The target is a lipocalin-like domain-containing protein from Flavobacteriaceae, possibly just one domain of it.

Target sequence: MKKQKYILIAVLAMLGSLVQSCSSDDDSGAPASDTYIRFTIDGTDYDFGNIITAESLSITFNGNNGETIQDVGDTRISIYLPLDIVVGNHNIEGGAFGGDYKVSFTSEPMGFDFDFAHDGSINVTSVTEDYVEGTFTATIMSESEETITLVDGEFKAMPIE

Starting nanobody binder, numbered sequentially along the chain: EVQLVESGGGLVQPGGSLRLSCAASGGTFRSSEMGWFRQAPGKEREFVAAIFVAVGKTAYADSVKGRFTISADNSKNTAYLQMNSLKPEDTAVYYCAKGRGALGTDWGQGTLVTVSS

The two are predicted to dock like this:
């Protein structure tokens, strides 16, 4: 029996900005996280660490190539899961609108700006108290109609506490 | 800036059909995700259907699968929702949406659909 936990629609737009403005306290001695999001685009490998987990209507795992919390760099990826995470393979059924399983991507060099995948899958392989792990693929079209496919995707991120 | 104008709502008997239109202006249409949402009185807005215009990939809420079809005509910058086999529980204001990634959604003003005998 799965627990229907959360239908909170009203707070979606405010979550990311408030959390990011308050997240500069890493000098409190927290150890480096062993979280990652990895993938390949046209033979180029991406490996992002220090994955940020956020919660709103969904759980997001967020990676970037920035050097500080205030500088998220020019390349960013987000993996979206429902609040009640289920092990197994899940298709990306919709973009920004439909479906519970999503991938969004930003790359200023490649001309992608918070574009959502229209195809692909997220395979959740492990859920523990400490980590959520899995694999993914995603096919994404930019506003200029350039299409990329993220292959050999892997993630390991902390669940929200 | 994006403007979305819905039309085609009205009163229809159970089992009937309606076709909604959403004319879009501003921004790009072909590379966008277009969607339909609905809101019954006293309820939260809920997802109905979406289409990635350029590739034609669609998604539907379970409650409308097999009865509703979303489509788009890029030459007219217009998305459509064909609603067949309508039921009283389909009564709602239907809103067109255009996606802008995680930063927000552009909404139309809505068009009322009433399904009643």
């Amino acid at each position: 029996m799965k627990k229907q936990k959360y239908i909170l629609i009203a707070v979606l737009a405010m979550l990311g900005s408030l959390v990011q403005s308050c997240s500069s306290d890493d000098d409190s001695g927290a150890p480096a996280s062993d979280t990652y999001i990895r993938f390949t685009i046209d033979g180029t490998d991406y490996d992002f660490g220090n994955i940020i987990t956020a919660e709103s209507l969904s759980i997001t795992f967020n990676g970037n190539n920035g050097e500080t919390i205030q500088d998220v760099g020019d390349t960013r990826i987000s993996i979206y899961l429902p609040l009640d995470i289920v092990v197994g393979n899940h298709n990306i059924e919709g973009g920004a609108f439909g479906g519970d399983y999503k991938v969004s991507f930003t790359s200023e060099p490649m001309g992608f700006d918070f574009d959502f995948a229209h195809d692909g899958s997220i395979n959740v392989t492990s859920v523990t108290e400490d980590y959520v792990e899995g694999t993914f693929t995603a096919t994404i079209m930019s506003e200029s109609e350039e299409t990329i496919t993220l292959v050999d995707g892997e993630f390991k991120a902390m669940p929200i506490e | 800036e994006v403007q979305l104008v819905e039309s085609g709502g009205g009163l229809v008997q159970p089992g009937g059909s309606l076709r909604l239109s959403c004319a879009a202006s501003g921004g790009t249409f072909r590379s966008s995700e277009m969607g339909w949402f609905r809101q019954a009185p006293g309820k939260e807005r809920e997802f109905v259907a979406a289409i990635f215009v350029a590739v034609g990939k669609t998604a539907y809420a379970d409650s409308v699968k097999g009865r509703f079809t979303i489509s788009a005509d890029n030459s007219k910058n217009t998305a459509y929702l064909q609603m067949n086999s309508l039921k009283p529980e389909d009564t709602a204001v239907y809103y067109c949406a255009k996606g802008r990634g995680a930063l927000g959604t552009d909404w139309g003003q809505g068009t009322l659909v009433t399904v009643s005998s």

All structures and effects here are computational predictions, and none has been checked by experiment.

## Mutant 1: positions 28 and 103

The binder changes are Thr28 to Pro in CDR1 and Leu103 to Gly in CDR3. The predicted effect is positive, and both carry forward. Thr28 hydrogen-bonds to target Glu143, whereas proline rests against it and may stiffen the loop. Neither residue at 103 makes a lasting contact, so any benefit there may come through loop shape.

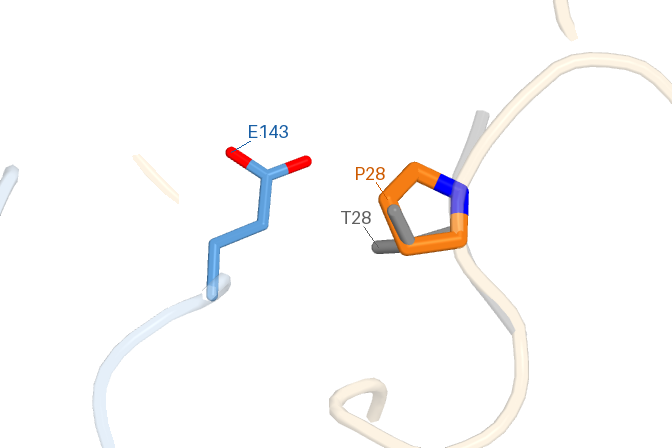
Thr28 to Pro beside target Glu143, with the old side chain gray, the new one orange and target residues blue. Here and below, any dashes link polar atoms that lie close in one sampled model; only those that persist from model to model count as bonds in the text.

## Mutant 2: positions 30 and 57

Changing Arg30 to Ser in CDR1 and Lys57 to Ser in CDR2 has a negative predicted effect. Arg30's salt bridge with target Glu145 becomes a hydrogen bond. Ser57 only grazes target His118, giving up lysine's salt bridge with target Asp119 and hydrogen bonds to the backbone of Ile92 and His118. Long, positively charged side chains probably suit these acidic sites better.

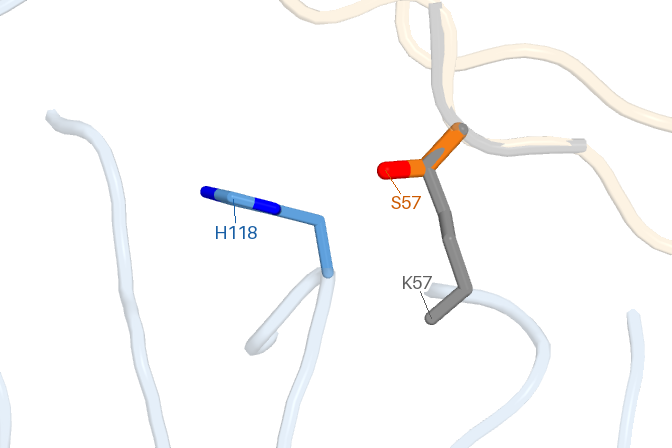
Lys57 to Ser, with target His118.

## Mutant 3: positions 54 and 105

With Ala54 to Ser in CDR2 and Thr105 to Ser in CDR3, the predicted effect is negative. The two positions still contact target Met141 and Phe97, respectively, and binder Trp107 gains a contact with target Tyr6. The contacts leave the decline unexplained, though serine may be too polar for these hydrophobic neighbors.

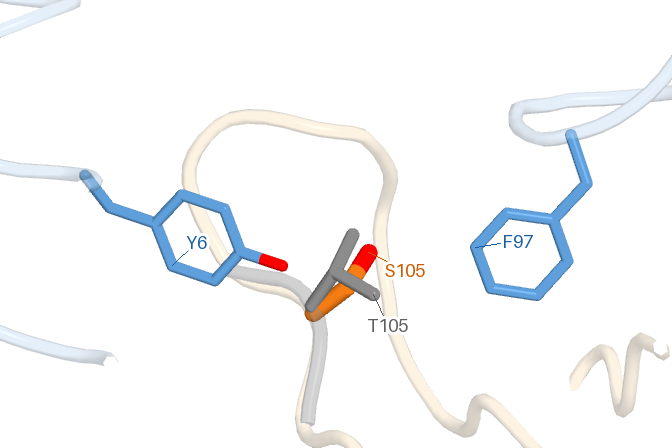
Thr105 to Ser, with target Tyr6 and Phe97.

## Mutant 4: positions 34 and 52

This mutant pairs Met34 to Phe in CDR1 with Phe52 to Thr in CDR2. Its predicted effect is strongly negative. Position 34 only brushes target Phe97 either way. The Phe52 ring lies against target Gly95, Ala117 and His118, while threonine reaches just His118. Lost packing is a plausible cause, although Phe34 could also strain the nanobody's core.

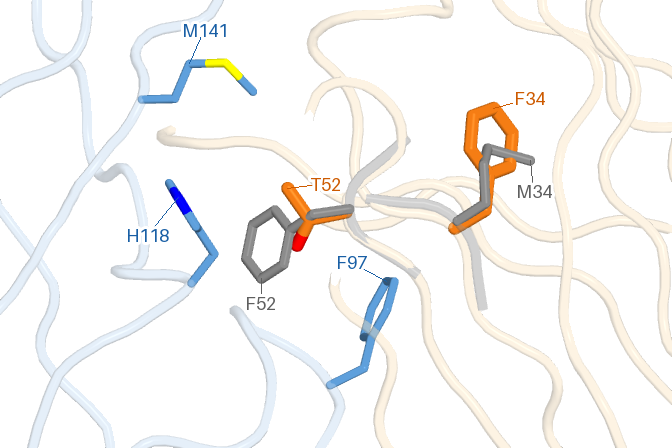
Phe52 to Thr and Met34 to Phe, with target Phe97, His118 and Met141.

## Mutant 5: positions 33 and 101

Glu33 to Asn in CDR1 and Gly101 to Asp in CDR3 give a large negative predicted effect. Glu33 hydrogen-bonds to the backbone of target Gly95, Ala96 and Phe97, a natural role for a carboxylate. The shorter asparagine retains only packing against Phe97. Asp101 brings a charge against target Phe114 and Phe116, which is probably unfavorable, and binder Phe52 and Lys57 lose some contacts.

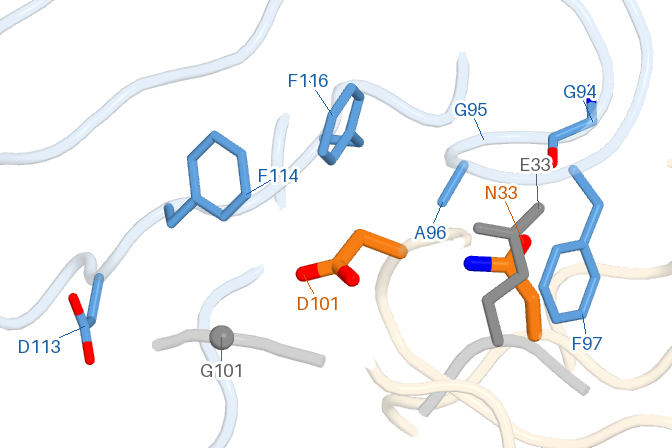
Glu33 to Asn and Gly101 to Asp, with target Gly95, Ala96, Phe97, Phe114 and Phe116.

## Mutant 6: positions 31 and 100

For Ser31 to Lys in CDR1 with Arg100 to Ser in CDR3, the predicted effect is strongly negative. Lys31 gains a salt bridge with target Asp115 but lacks serine's hydrogen bond to the backbone of target Glu143. Position 100 loses hold of target Phe114, and binder Pro28 leaves Glu143. One new charge pair apparently cannot repay these losses.

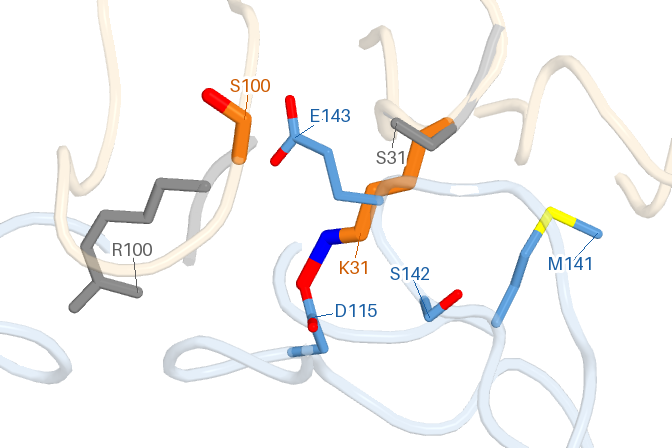
Ser31 to Lys and Arg100 to Ser, with target Asp115, Ser142 and Glu143.

## Mutant 7: positions 33 and 58

Here Glu33 to Ile accompanies Thr58 to Asn in CDR2. The predicted effect is negative by a wide margin. Isoleucine still meets target Phe97, but its side chain cannot hydrogen-bond to that loop's backbone. Position 58 loses only a faint contact with target Glu93, so suspicion falls mainly on removing Glu33.

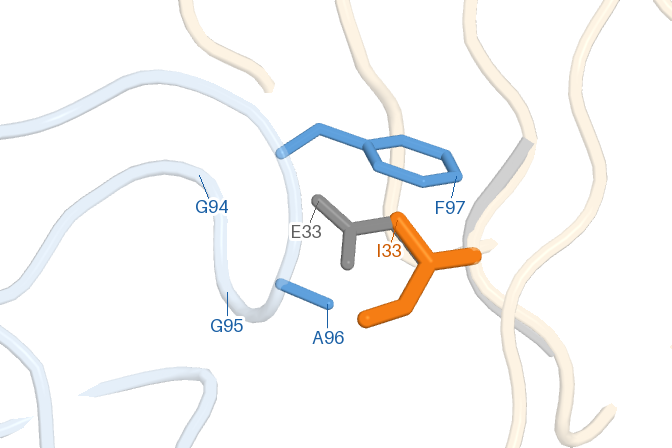
Glu33 to Ile, with target Gly94, Gly95, Ala96 and Phe97.

## Mutant 8: positions 59 and 102

Ala59 to Arg in CDR2 and Ala102 to Glu in CDR3 have a positive predicted effect, making this the best design so far. Where alanine hardly reaches the target, Arg59 lies against its Gly94 and hydrogen-bonds to the backbone of its Glu93, Phe97 and Gly98. Glu102 trades a backbone hydrogen bond with target Asp113 for packing against target Phe114. Arginine's new bonds plausibly outweigh the contacts lost at binder Glu33, Phe47 and Ala50.

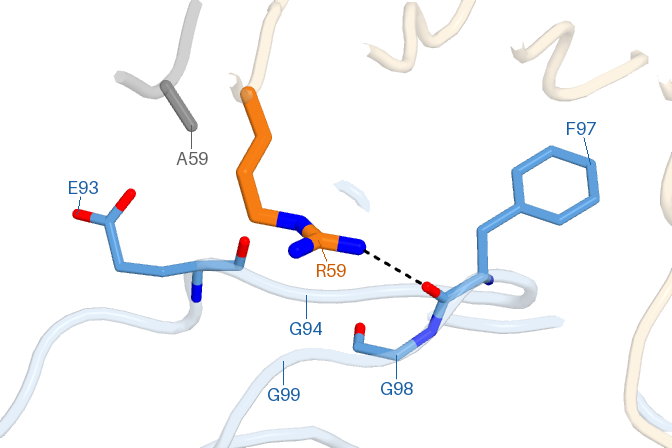
Ala59 to Arg, with target Glu93, Gly94, Phe97 and Gly98.

## Mutant 9: positions 33 and 35

Two CDR1 changes, Glu33 to Leu and Gly35 to Leu, produce a strongly negative predicted effect. The binder can no longer be placed reliably, so its new contacts are unknown. Leucine cannot reproduce Glu33's hydrogen bonding to the target backbone, and bulk at 35 may crowd the space beside target Phe97.

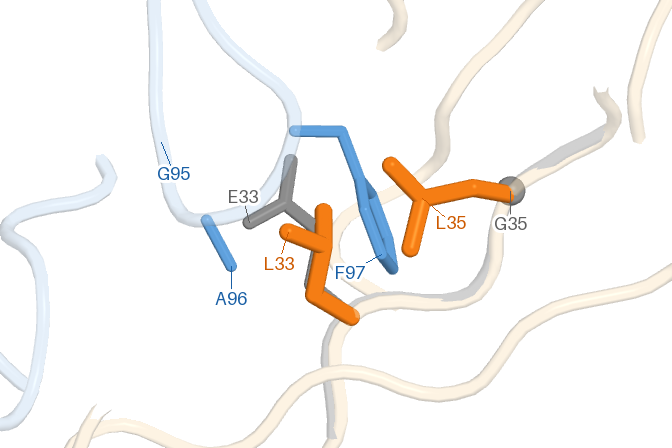
Glu33 to Leu and Gly35 to Leu, laid onto the earlier pose beside target Gly95, Ala96 and Phe97.

## Mutant 10: positions 30 and 99

When Arg30 to Trp joins Gly99 to Pro in CDR3, the predicted effect is large and negative. Pro99 sits closer against target Ala96 and Phe97 than glycine does, but tryptophan forfeits the salt bridge with target Glu145. The binder shifts, and its Pro28 and Ser31 lose target Glu143. Either the missing charge or proline's rigidity could be responsible.

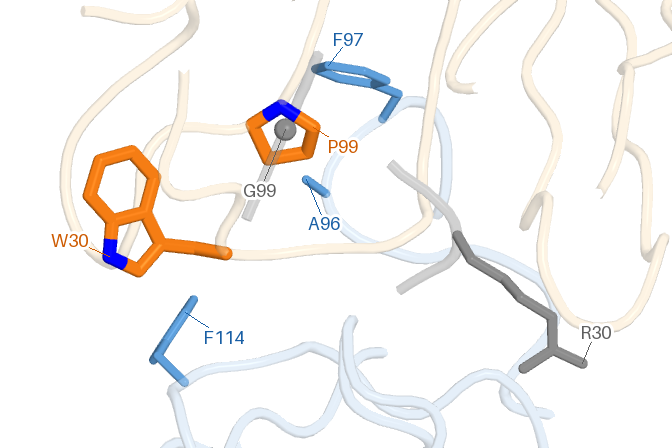
Arg30 to Trp and Gly99 to Pro, with target Ala96, Phe97 and Phe114.

## Mutant 11: positions 52 and 100

The changes are Phe52 to Tyr and Arg100 to Lys, and the predicted effect is strongly negative. Tyr52 keeps target His118 and exchanges Ala117 for Gly95. In the best design so far, Arg100 forms salt bridges with target Asp115 and Glu143; lysine keeps only the latter. With other contacts both gained and lost, the size of the decline is hard to explain.

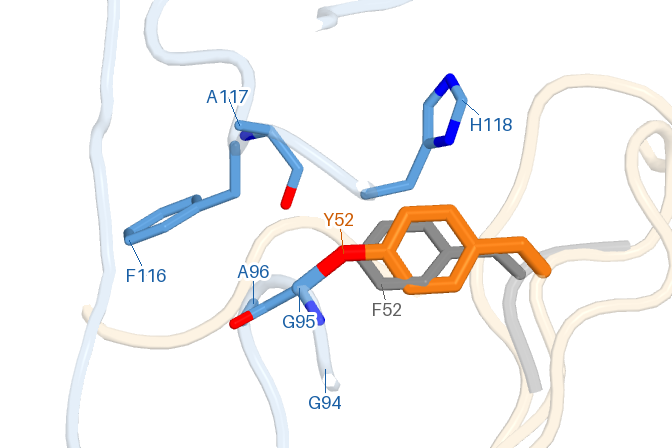
Phe52 to Tyr, with target Gly95, Ala117 and His118.

## Mutant 12: positions 30 and 101

Combining Arg30 to Asn with Gly101 to Asp has a sharply negative predicted effect. Asparagine hydrogen-bonds to target Glu145 but cannot pair with its charge. Asp101 merely skims target Phe114, and may be repelled by the acidic target residues nearby.

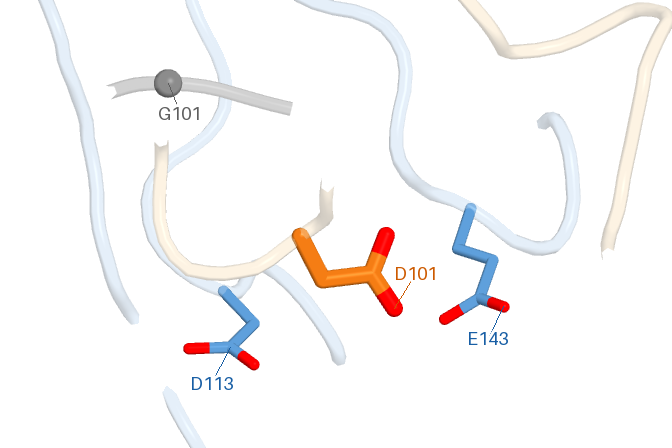
Gly101 to Asp, with target Asp113 and Glu143.

## Mutant 13: positions 97 and 100

In CDR3, Ala97 to Ile and Arg100 to Asn give a negative predicted effect. Isoleucine contacts target Phe97 just as alanine does. Asn100 loses the salt bridges with target Asp115 and Glu143. Serine, lysine and asparagine at 100 all occur in poorer mutants, suggesting a preference for arginine, though none is tested alone.

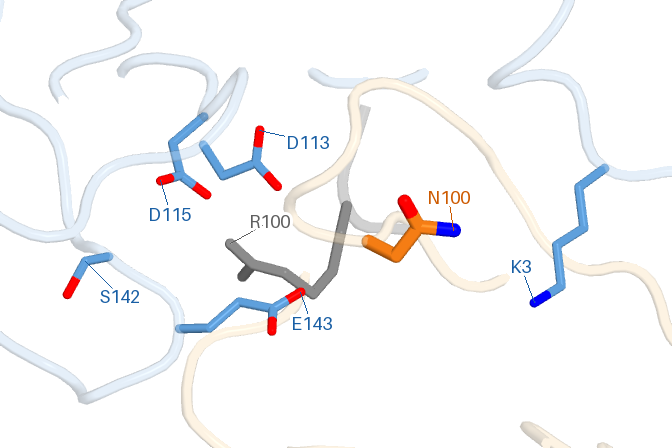
Arg100 to Asn, with target Asp113, Asp115 and Glu143.

## Mutant 14: positions 59 and 103

Arg59 to Ala and Gly103 to Leu restore two starting residues. The predicted effect is strongly negative. Alanine gives up the hydrogen bonds to the backbone of target Glu93, Phe97 and Gly98, and Leu103 finds no stable partner. Contacts recovered by binder Glu33, Phe47 and Ala50 seem insufficient. This supports keeping Arg59 and Gly103 without separating their contributions.

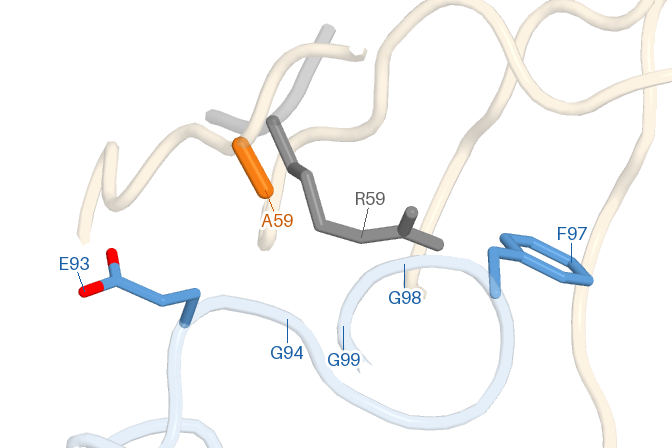
Arg59 to Ala, with target Glu93, Gly94, Phe97 and Gly98.

## Mutant 15: positions 99 and 102

With Gly99 to Phe and Glu102 to Ala, the predicted effect is positive, and both changes are kept. Glycine scarcely contacts the target, whereas Phe99 nestles against its Ala96, Phe97, Phe114 and Phe116, probably burying hydrophobic surface. Ala102 leaves Phe114 and regains the backbone hydrogen bond with target Asp113. Either change, or both, may account for the gain.

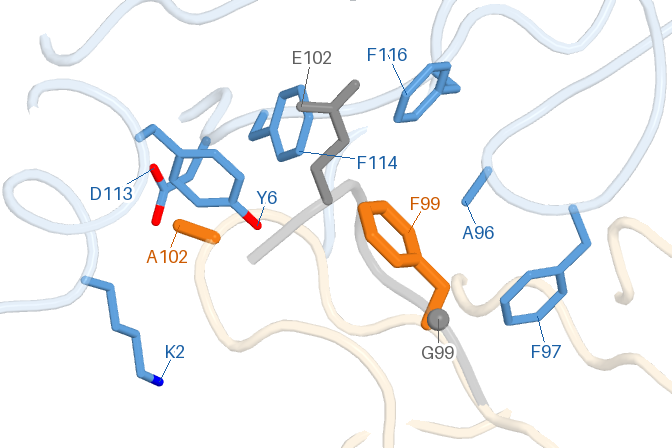
Glu102 to Ala and Gly99 to Phe, with target Ala96, Phe97, Asp113, Phe114 and Phe116.

## Mutant 16: positions 97 and 102

Ala97 to Glu together with Ala102 to Lys has a large negative predicted effect. Glu97 still touches target Phe97, but burying a charge against that ring is likely costly. Lys102 lies against target Asp113 without forming a salt bridge, and alanine's backbone hydrogen bond disappears.

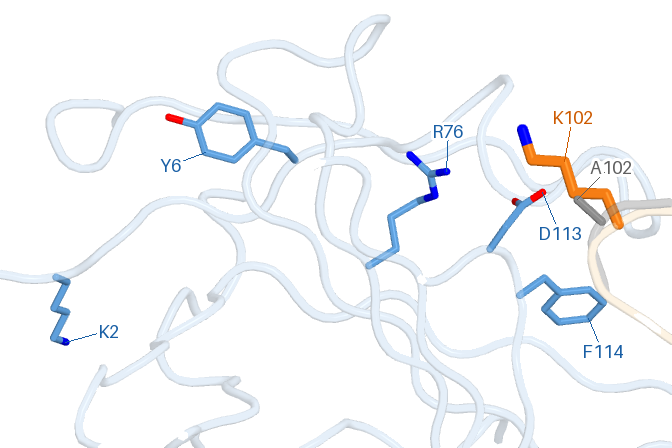
Ala102 to Lys, with target Asp113 and Phe114.

## Mutant 17: positions 55 and 102

The predicted effect of Val55 to Tyr in CDR2 with Ala102 to Leu is negative. Tyr55 keeps valine's contact with target His118, adding target Met141 and a hydrogen bond to target Thr147. Leu102 reaches target Phe114 but loses the backbone bond to Asp113. That loss may matter, and added contacts evidently do not guarantee improvement.

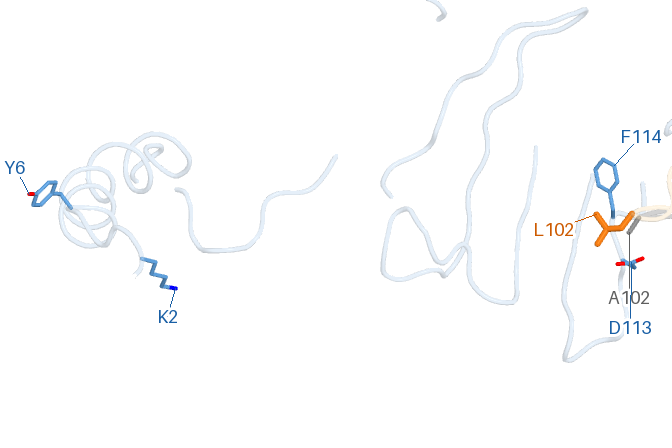
Ala102 to Leu, with target Asp113 and Phe114.

## Mutant 18: positions 35 and 101

For Gly35 to Pro and Gly101 to Leu, the predicted effect is strongly negative. No dependable arrangement of the complex emerges. The glycines make only light contacts, Gly35 with target Phe97 and Gly101 with target Asp113 and Phe114. They may provide clearance or backbone shapes that other residues cannot.

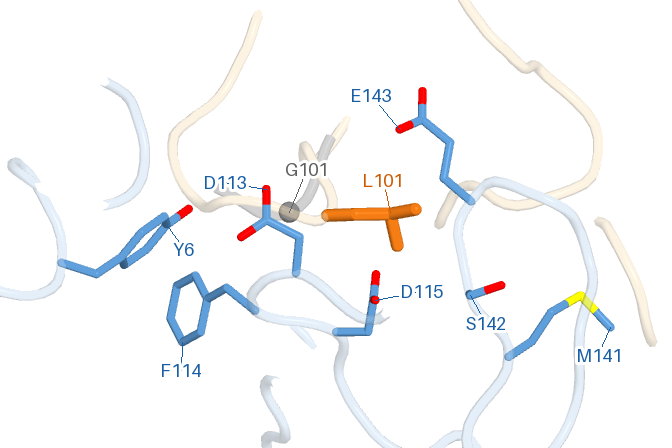
Gly101 to Leu, laid onto the earlier pose beside target Asp113, Phe114 and Asp115.

## What the target favors

Mutant 15 is the best design overall, with a confidently modelled interface and a large positive predicted effect relative to the start. It carries Thr28 to Pro, Ala59 to Arg, Gly99 to Phe and Leu103 to Gly.

Final sequence: EVQLVESGGGLVQPGGSLRLSCAASGGPFRSSEMGWFRQAPGKEREFVAAIFVAVGKTRYADSVKGRFTISADNSKNTAYLQMNSLKPEDTAVYYCAKFRGAGGTDWGQGTLVTVSS

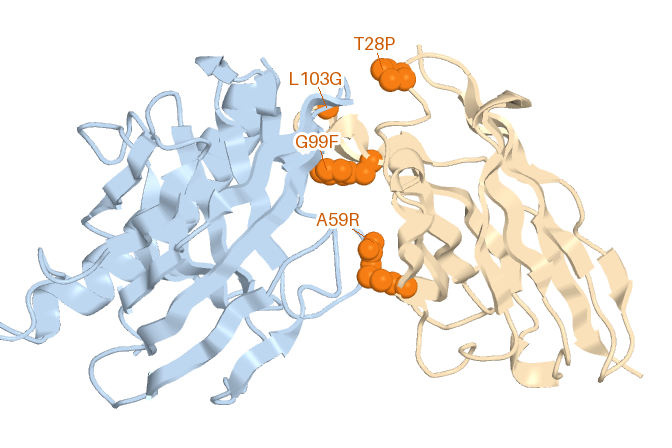
The final complex, with the target pale blue, the binder pale orange and side chains that differ from the start as orange spheres.

The predictions favor enclosing target Phe97 with binder Phe37, Phe47, Ala50, Ala97 and Thr105, with an aromatic ring at 99 extending to target Phe114 and Phe116. The backbone of target loop 92–98 calls for long hydrogen-bonding side chains, supplied by binder Glu33, Lys57 and Arg59. Binder Phe52 and Val55 cover target His118, and Ala54 meets target Met141.

Around the edge, they favor positive charge, with binder Arg30 facing target Glu145 and Lys57 facing target Asp119. Arg100 also seems worth keeping, though it is not among the final model's main contacts. Compact residues suit target Glu143 (binder Pro28 and Ser31) and target Asp113 (binder Ala102).

Since every mutant carries two changes, preferences at single positions remain inferences. With that caution, the predictions argue against replacing binder Glu33 or Phe52, removing those positive charges, burying an acid at binder position 97, or substituting the glycines at 35, 101 and 103.